Researcher: The target is an acyl-CoA thioesterase from Bacteroidota, and the site centres on a strand, the loop after it and the C-terminal stretch. The binder is an antibody Fv.

Target sequence: MDSITTQTRVIFPCDLNNHETLFGGKALMWMDEVAYITVLRYLNHNAVTIAVNKLNYANPVKAGDIIEISGIVTNVGSVKITVHVEIQREEMETGGKSKAIEADFVFAPIDENHKPVRVPAEKI

Starting binder: VH: QVQLQQPGTELVNPGASLKMSCKTSGYTFTDRYMHWVKQTPGQGLEWIGAINPALGRTSYSQKFKGKATLTTDTSSSTAYMQLSSLTSEDSAVYYCARGGQDLIDYWGQGTSVTVSS VL: QIVLTQSPSSLAVSVGEKVTLSCKSSQSLLEELVKDYLLAWYQQKSGRSPKLLLHWASDRVSGVPDRFTGSGSGTDFTLTISSVKAEDLAVYYCQQYLDESPTFGGGTKLEIK

Modeller: The structures are computed, and every effect on binding is a judgement from how a prediction model rates the interface, with nothing measured. H: and L: mark the binder's heavy and light chains, and unprefixed residues are the target's. Numbering is sequential along each chain.

Initially, the heavy chain meets strand residues Thr74 to Val76, the adjoining loop and the terminal Ile124. The light chain covers Ser78 to Lys80 and Pro116 to Arg118.

Researcher: What does H:D102P/L:Y97I do?

Modeller: It scores level with the starting design, which is kept. H:Asp102 lies against Gly77 and hydrogen-bonds to Ser78, which L:Tyr97 also touches. Neither replacement holds a steady contact, so those interactions appear dispensable here.

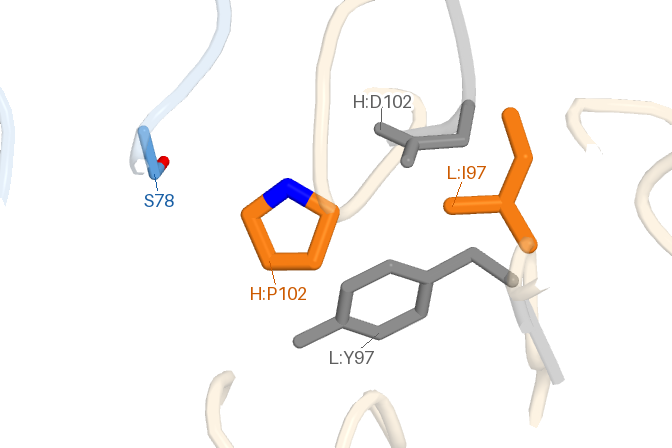
H:D102P/L:Y97I near Ser78, with old side chains gray, new ones orange and target residues blue. Only one of the repeated predictions is pictured each time, with dashes for its possible hydrogen bonds; a bond that most other predictions lack is treated as absent in the text.

Researcher: And H:Q101N/L:D36E?

Modeller: The pair is predicted to strengthen binding and becomes the best design so far. The shorter H:Asn101 trades glutamine's backbone hydrogen bond with Val76 for hydrogen bonds to Asn75, while H:Asp31 picks up the Val76 backbone, Val73 and Tyr42. L:Glu36 preserves aspartate's salt bridge to Arg118. Neither substitution can be credited alone.

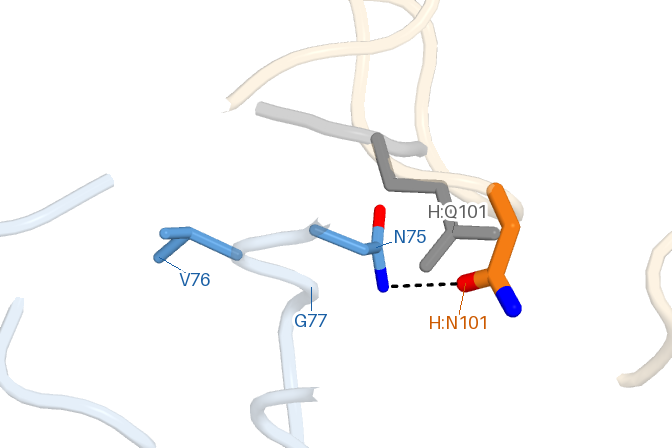
H:Q101N beside Asn75, Val76 and Gly77.

Researcher: What about L:E36L?

Modeller: It scores far below the best design so far. The salt bridge to Arg118 disappears, and leucine only grazes Val79. Since aspartate and glutamate both form that bridge, negative charge is probably what matters. L:Glu36 stays.

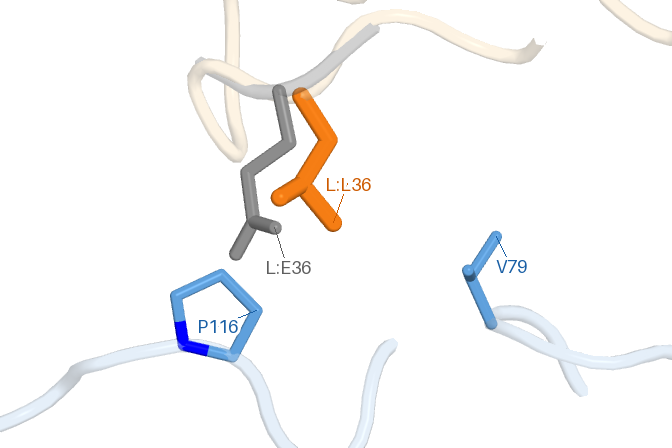
L:E36L overlaid near Val79 and Pro116.

Researcher: How does H:G100Y fare?

Modeller: It is a poorer predicted binder and is dropped. Glycine scarcely meets the target, whereas tyrosine presses against Val76, Gly77, Ser78 and Ile124. However, H:Asp102 loses Gly77 and Ser78, and H:Asp31 loses Val73, suggesting that the ring crowds the surrounding interface.

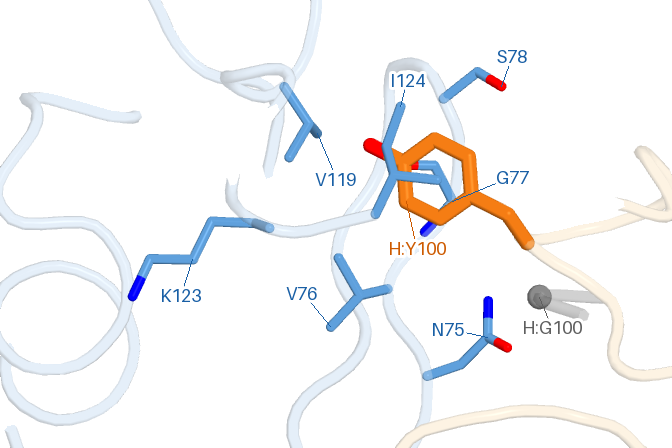
H:G100Y with Asn75 to Ser78 and Ile124.

Researcher: What happens with H:R32N?

Modeller: It is predicted to weaken binding, so arginine stays. H:Arg32 rests on Val76 and Ile124 and hydrogen-bonds to Tyr42 and the Lys123 backbone. Asparagine seems too short, merely brushing Val76 and Ile124, and neighbouring H:Asp31 loses its hold too.

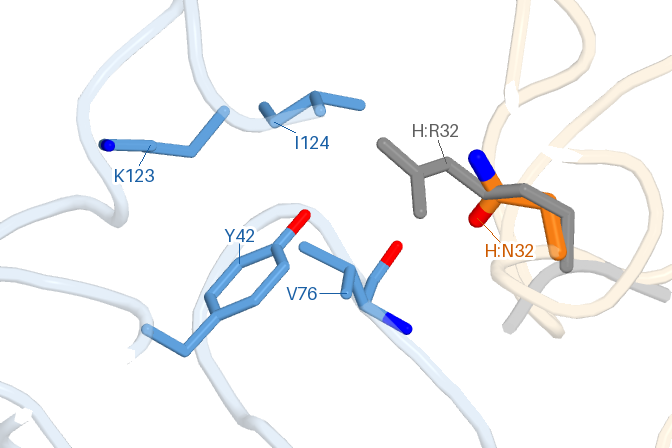
H:R32N among Tyr42, Val76, Lys123 and Ile124.

Researcher: And L:L33Y?

Modeller: This variant is predicted to destabilize the complex and is set aside. Leucine sits against Val79, Lys80 and Pro116. Tyrosine keeps Pro116 but exchanges the others for Ile50 and Ala108, while H:Asp31 loses contacts. The larger ring may shift how the antibody sits.

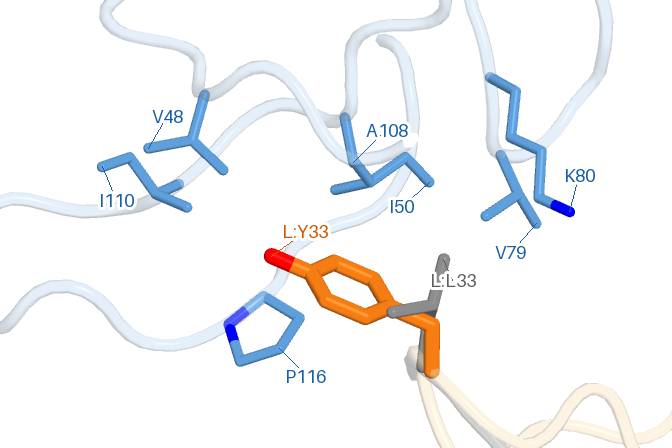
L:L33Y with Ile50, Val79, Lys80, Ala108 and Pro116.

Researcher: What does H:D102H/L:D59Y do?

Modeller: It scores far below the best design so far, and both aspartates stay. H:Asp102 contacts Gly77 and the Ser78 backbone, and L:Asp59 forms a salt bridge with Arg118. The variant cannot be placed reliably, so its contacts are unknown. Losing that bridge is a plausible cause, but the histidine could also contribute.

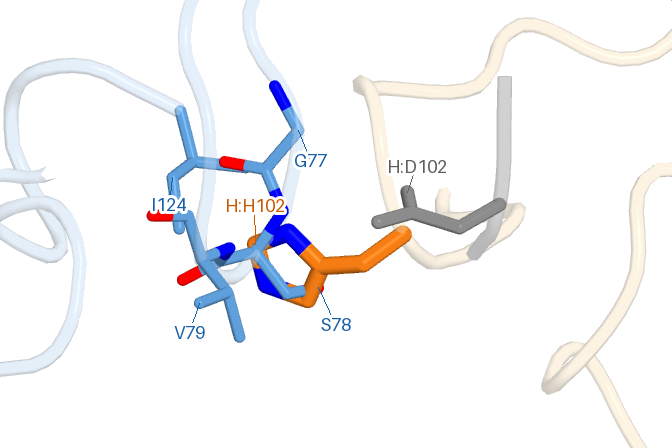
H:D102H laid onto the earlier pose, near Gly77, Ser78, Val79 and Ile124.

Researcher: How about L:W56D?

Modeller: It is a far poorer predicted binder, so tryptophan remains. Its broad ring spans Ser78, Val79 and Arg118. A small, charged aspartate presumably cannot replace that surface, though there is no dependable model of this complex to confirm it.

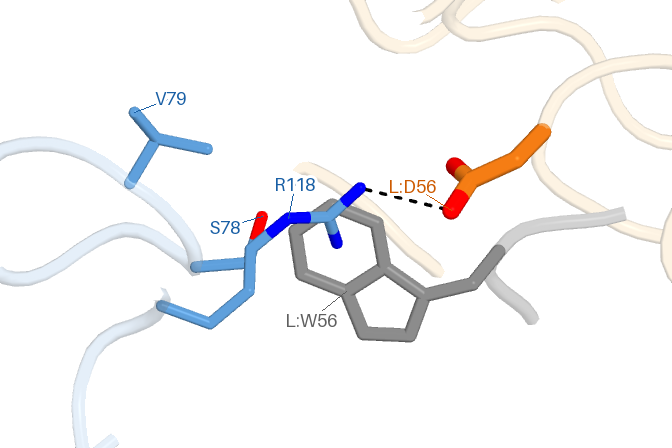
L:W56D beside Ser78, Val79 and Arg118.

Researcher: What about L:V34L?

Modeller: It is predicted to stabilize the complex and is carried forward. Leucine retains valine's contacts with the nonpolar patch of Val79, Pro116 and Val117, and extends to Arg118. That reach may help, although heavy-chain contacts also shift.

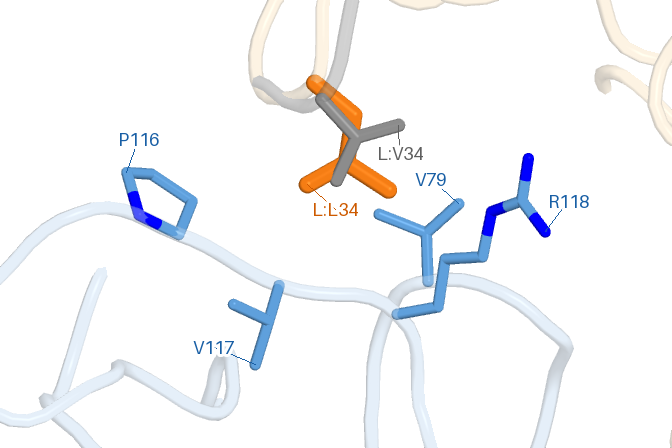
L:V34L against Val79 and Pro116 to Arg118.

Researcher: And H:R32M?

Modeller: Predicted binding is about unchanged, so arginine is kept. In the best design so far, it touches Ile124 and hydrogen-bonds to the Glu122 and Ile124 backbones. Methionine lacks those bonds but lies on Val76 and Ile124. Taken with the asparagine result, this suggests length matters more than charge.

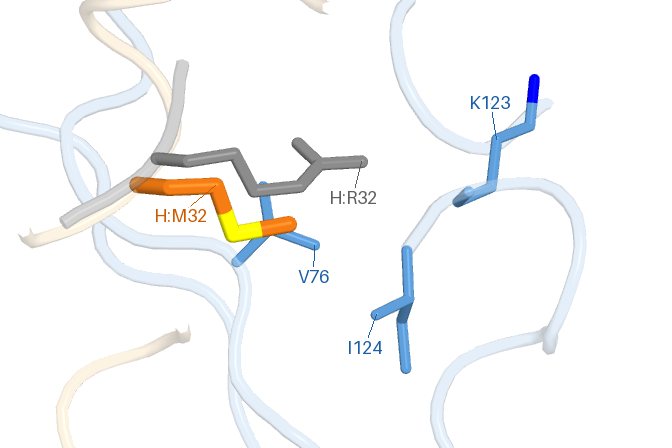
H:R32M overlaid near Val76, Lys123 and Ile124.

Researcher: How does H:D31T/L:L33I fare?

Modeller: It scores above the best design so far and takes its place. H:Asp31 has no lasting contact at this stage, whereas threonine meets Val73 and restores the backbone hydrogen bond with Val76. Its branched shape generally suits strand-like pairing. L:Ile33 adds Lys80 to leucine's contacts with Val79 and Pro116. Either substitution could be responsible.

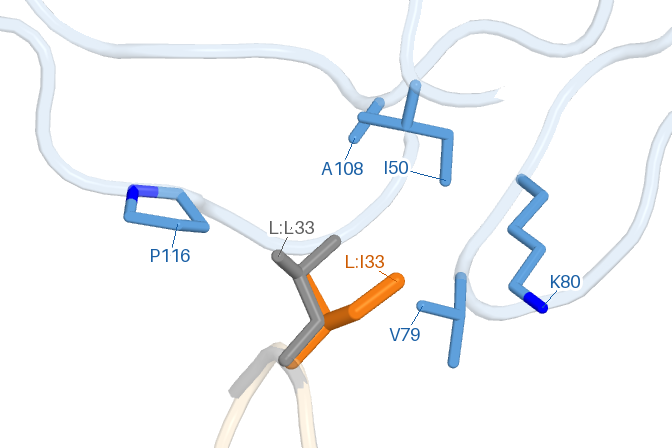
L:L33I with Val79, Lys80 and Pro116.

Researcher: What happens with L:L34V?

Modeller: The reversal scores about the same, and leucine stays. Valine gives up Arg118 but holds Val79, Pro116 and Val117. Leucine's earlier advantage may therefore depend on the rest of the design.

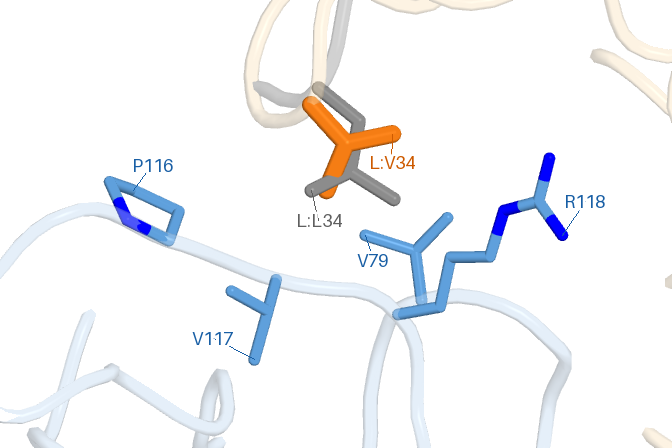
L:L34V against Val79 and Pro116 to Arg118.

Researcher: What about H:N52Q?

Modeller: It is a better predicted binder and becomes the best design so far. Glutamine keeps asparagine's hydrogen bond to the Thr74 backbone and also nestles against that residue. The extra methylene plausibly improves the fit, even though H:Ala54 loses Thr74 and H:Arg32 loses Ile124.

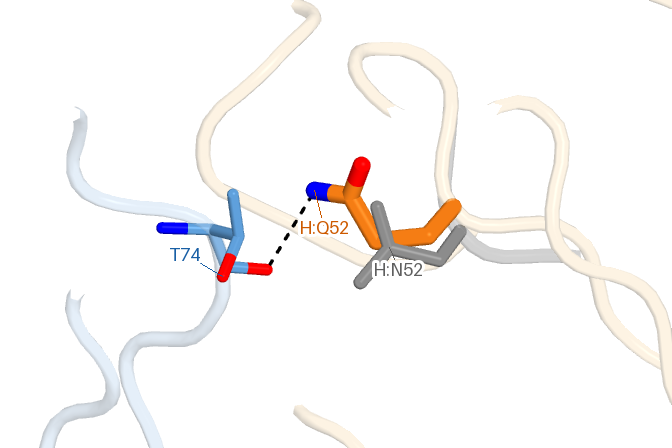
H:N52Q beside Thr74.

Researcher: And L:I33L?

Modeller: Predicted binding hardly changes, and isoleucine is retained. Leucine keeps Pro116 but loses Val79 and Lys80, so the contacts do not explain the tie. It hints that H:Thr31 contributes more to the earlier paired gain, though the background now differs.

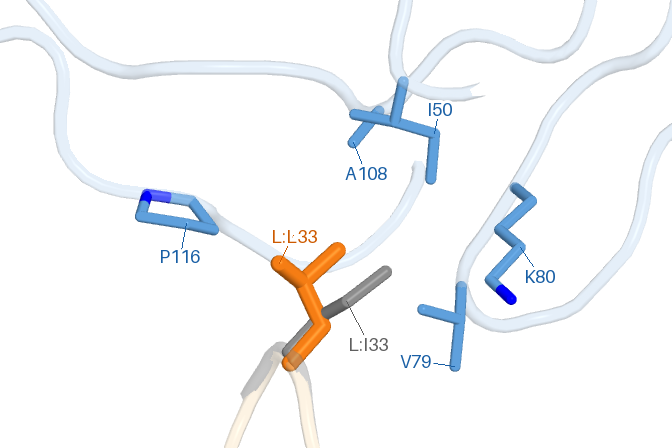
L:I33L with Val79, Lys80 and Pro116.

Researcher: Which design is best overall?

Modeller: The one carrying H:D31T/H:N52Q/H:Q101N/L:L33I/L:V34L/L:D36E. It scores far above the start, and its interface is predicted with confidence.

Final binder: VH: QVQLQQPGTELVNPGASLKMSCKTSGYTFTTRYMHWVKQTPGQGLEWIGAIQPALGRTSYSQKFKGKATLTTDTSSSTAYMQLSSLTSEDSAVYYCARGGNDLIDYWGQGTSVTVSS VL: QIVLTQSPSSLAVSVGEKVTLSCKSSQSLLEEILKEYLLAWYQQKSGRSPKLLLHWASDRVSGVPDRFTGSGSGTDFTLTISSVKAEDLAVYYCQQYLDESPTFGGGTKLEIK

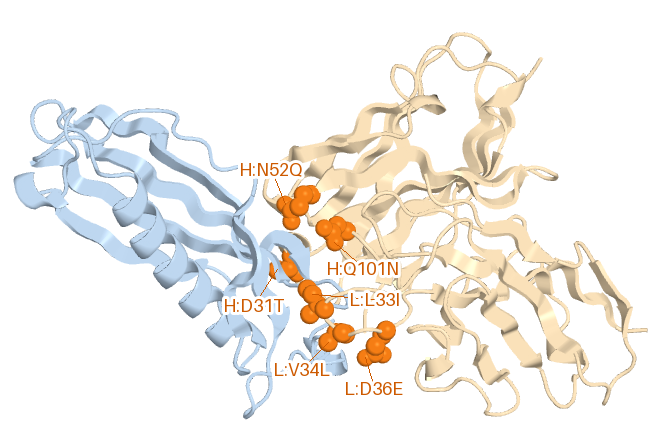
The final complex, with the target pale blue, the binder pale orange and side chains that differ from the start as orange spheres.

Researcher: What does this target want from a binder?

Modeller: Along Val73 to Val76, the predictions favor close packing with hydrogen bonds: H:Gln52 at Thr74, plus H:Thr31 and H:Asn101, each tested only in a pair. H:32 suits a long side chain, arginine or methionine, and H:100 does better as glycine than tyrosine.

Around Val79 and Pro116, they favor branched aliphatic residues at L:33 and L:34, with the broad ring of L:Trp56 spanning Ser78, Val79 and Arg118. That arginine calls for an acid at L:36 and possibly at L:59. They argue against removing those charges, replacing the tryptophan with a small acid, shortening H:32, or putting tyrosine at H:100 or L:33, however promising its new contacts look.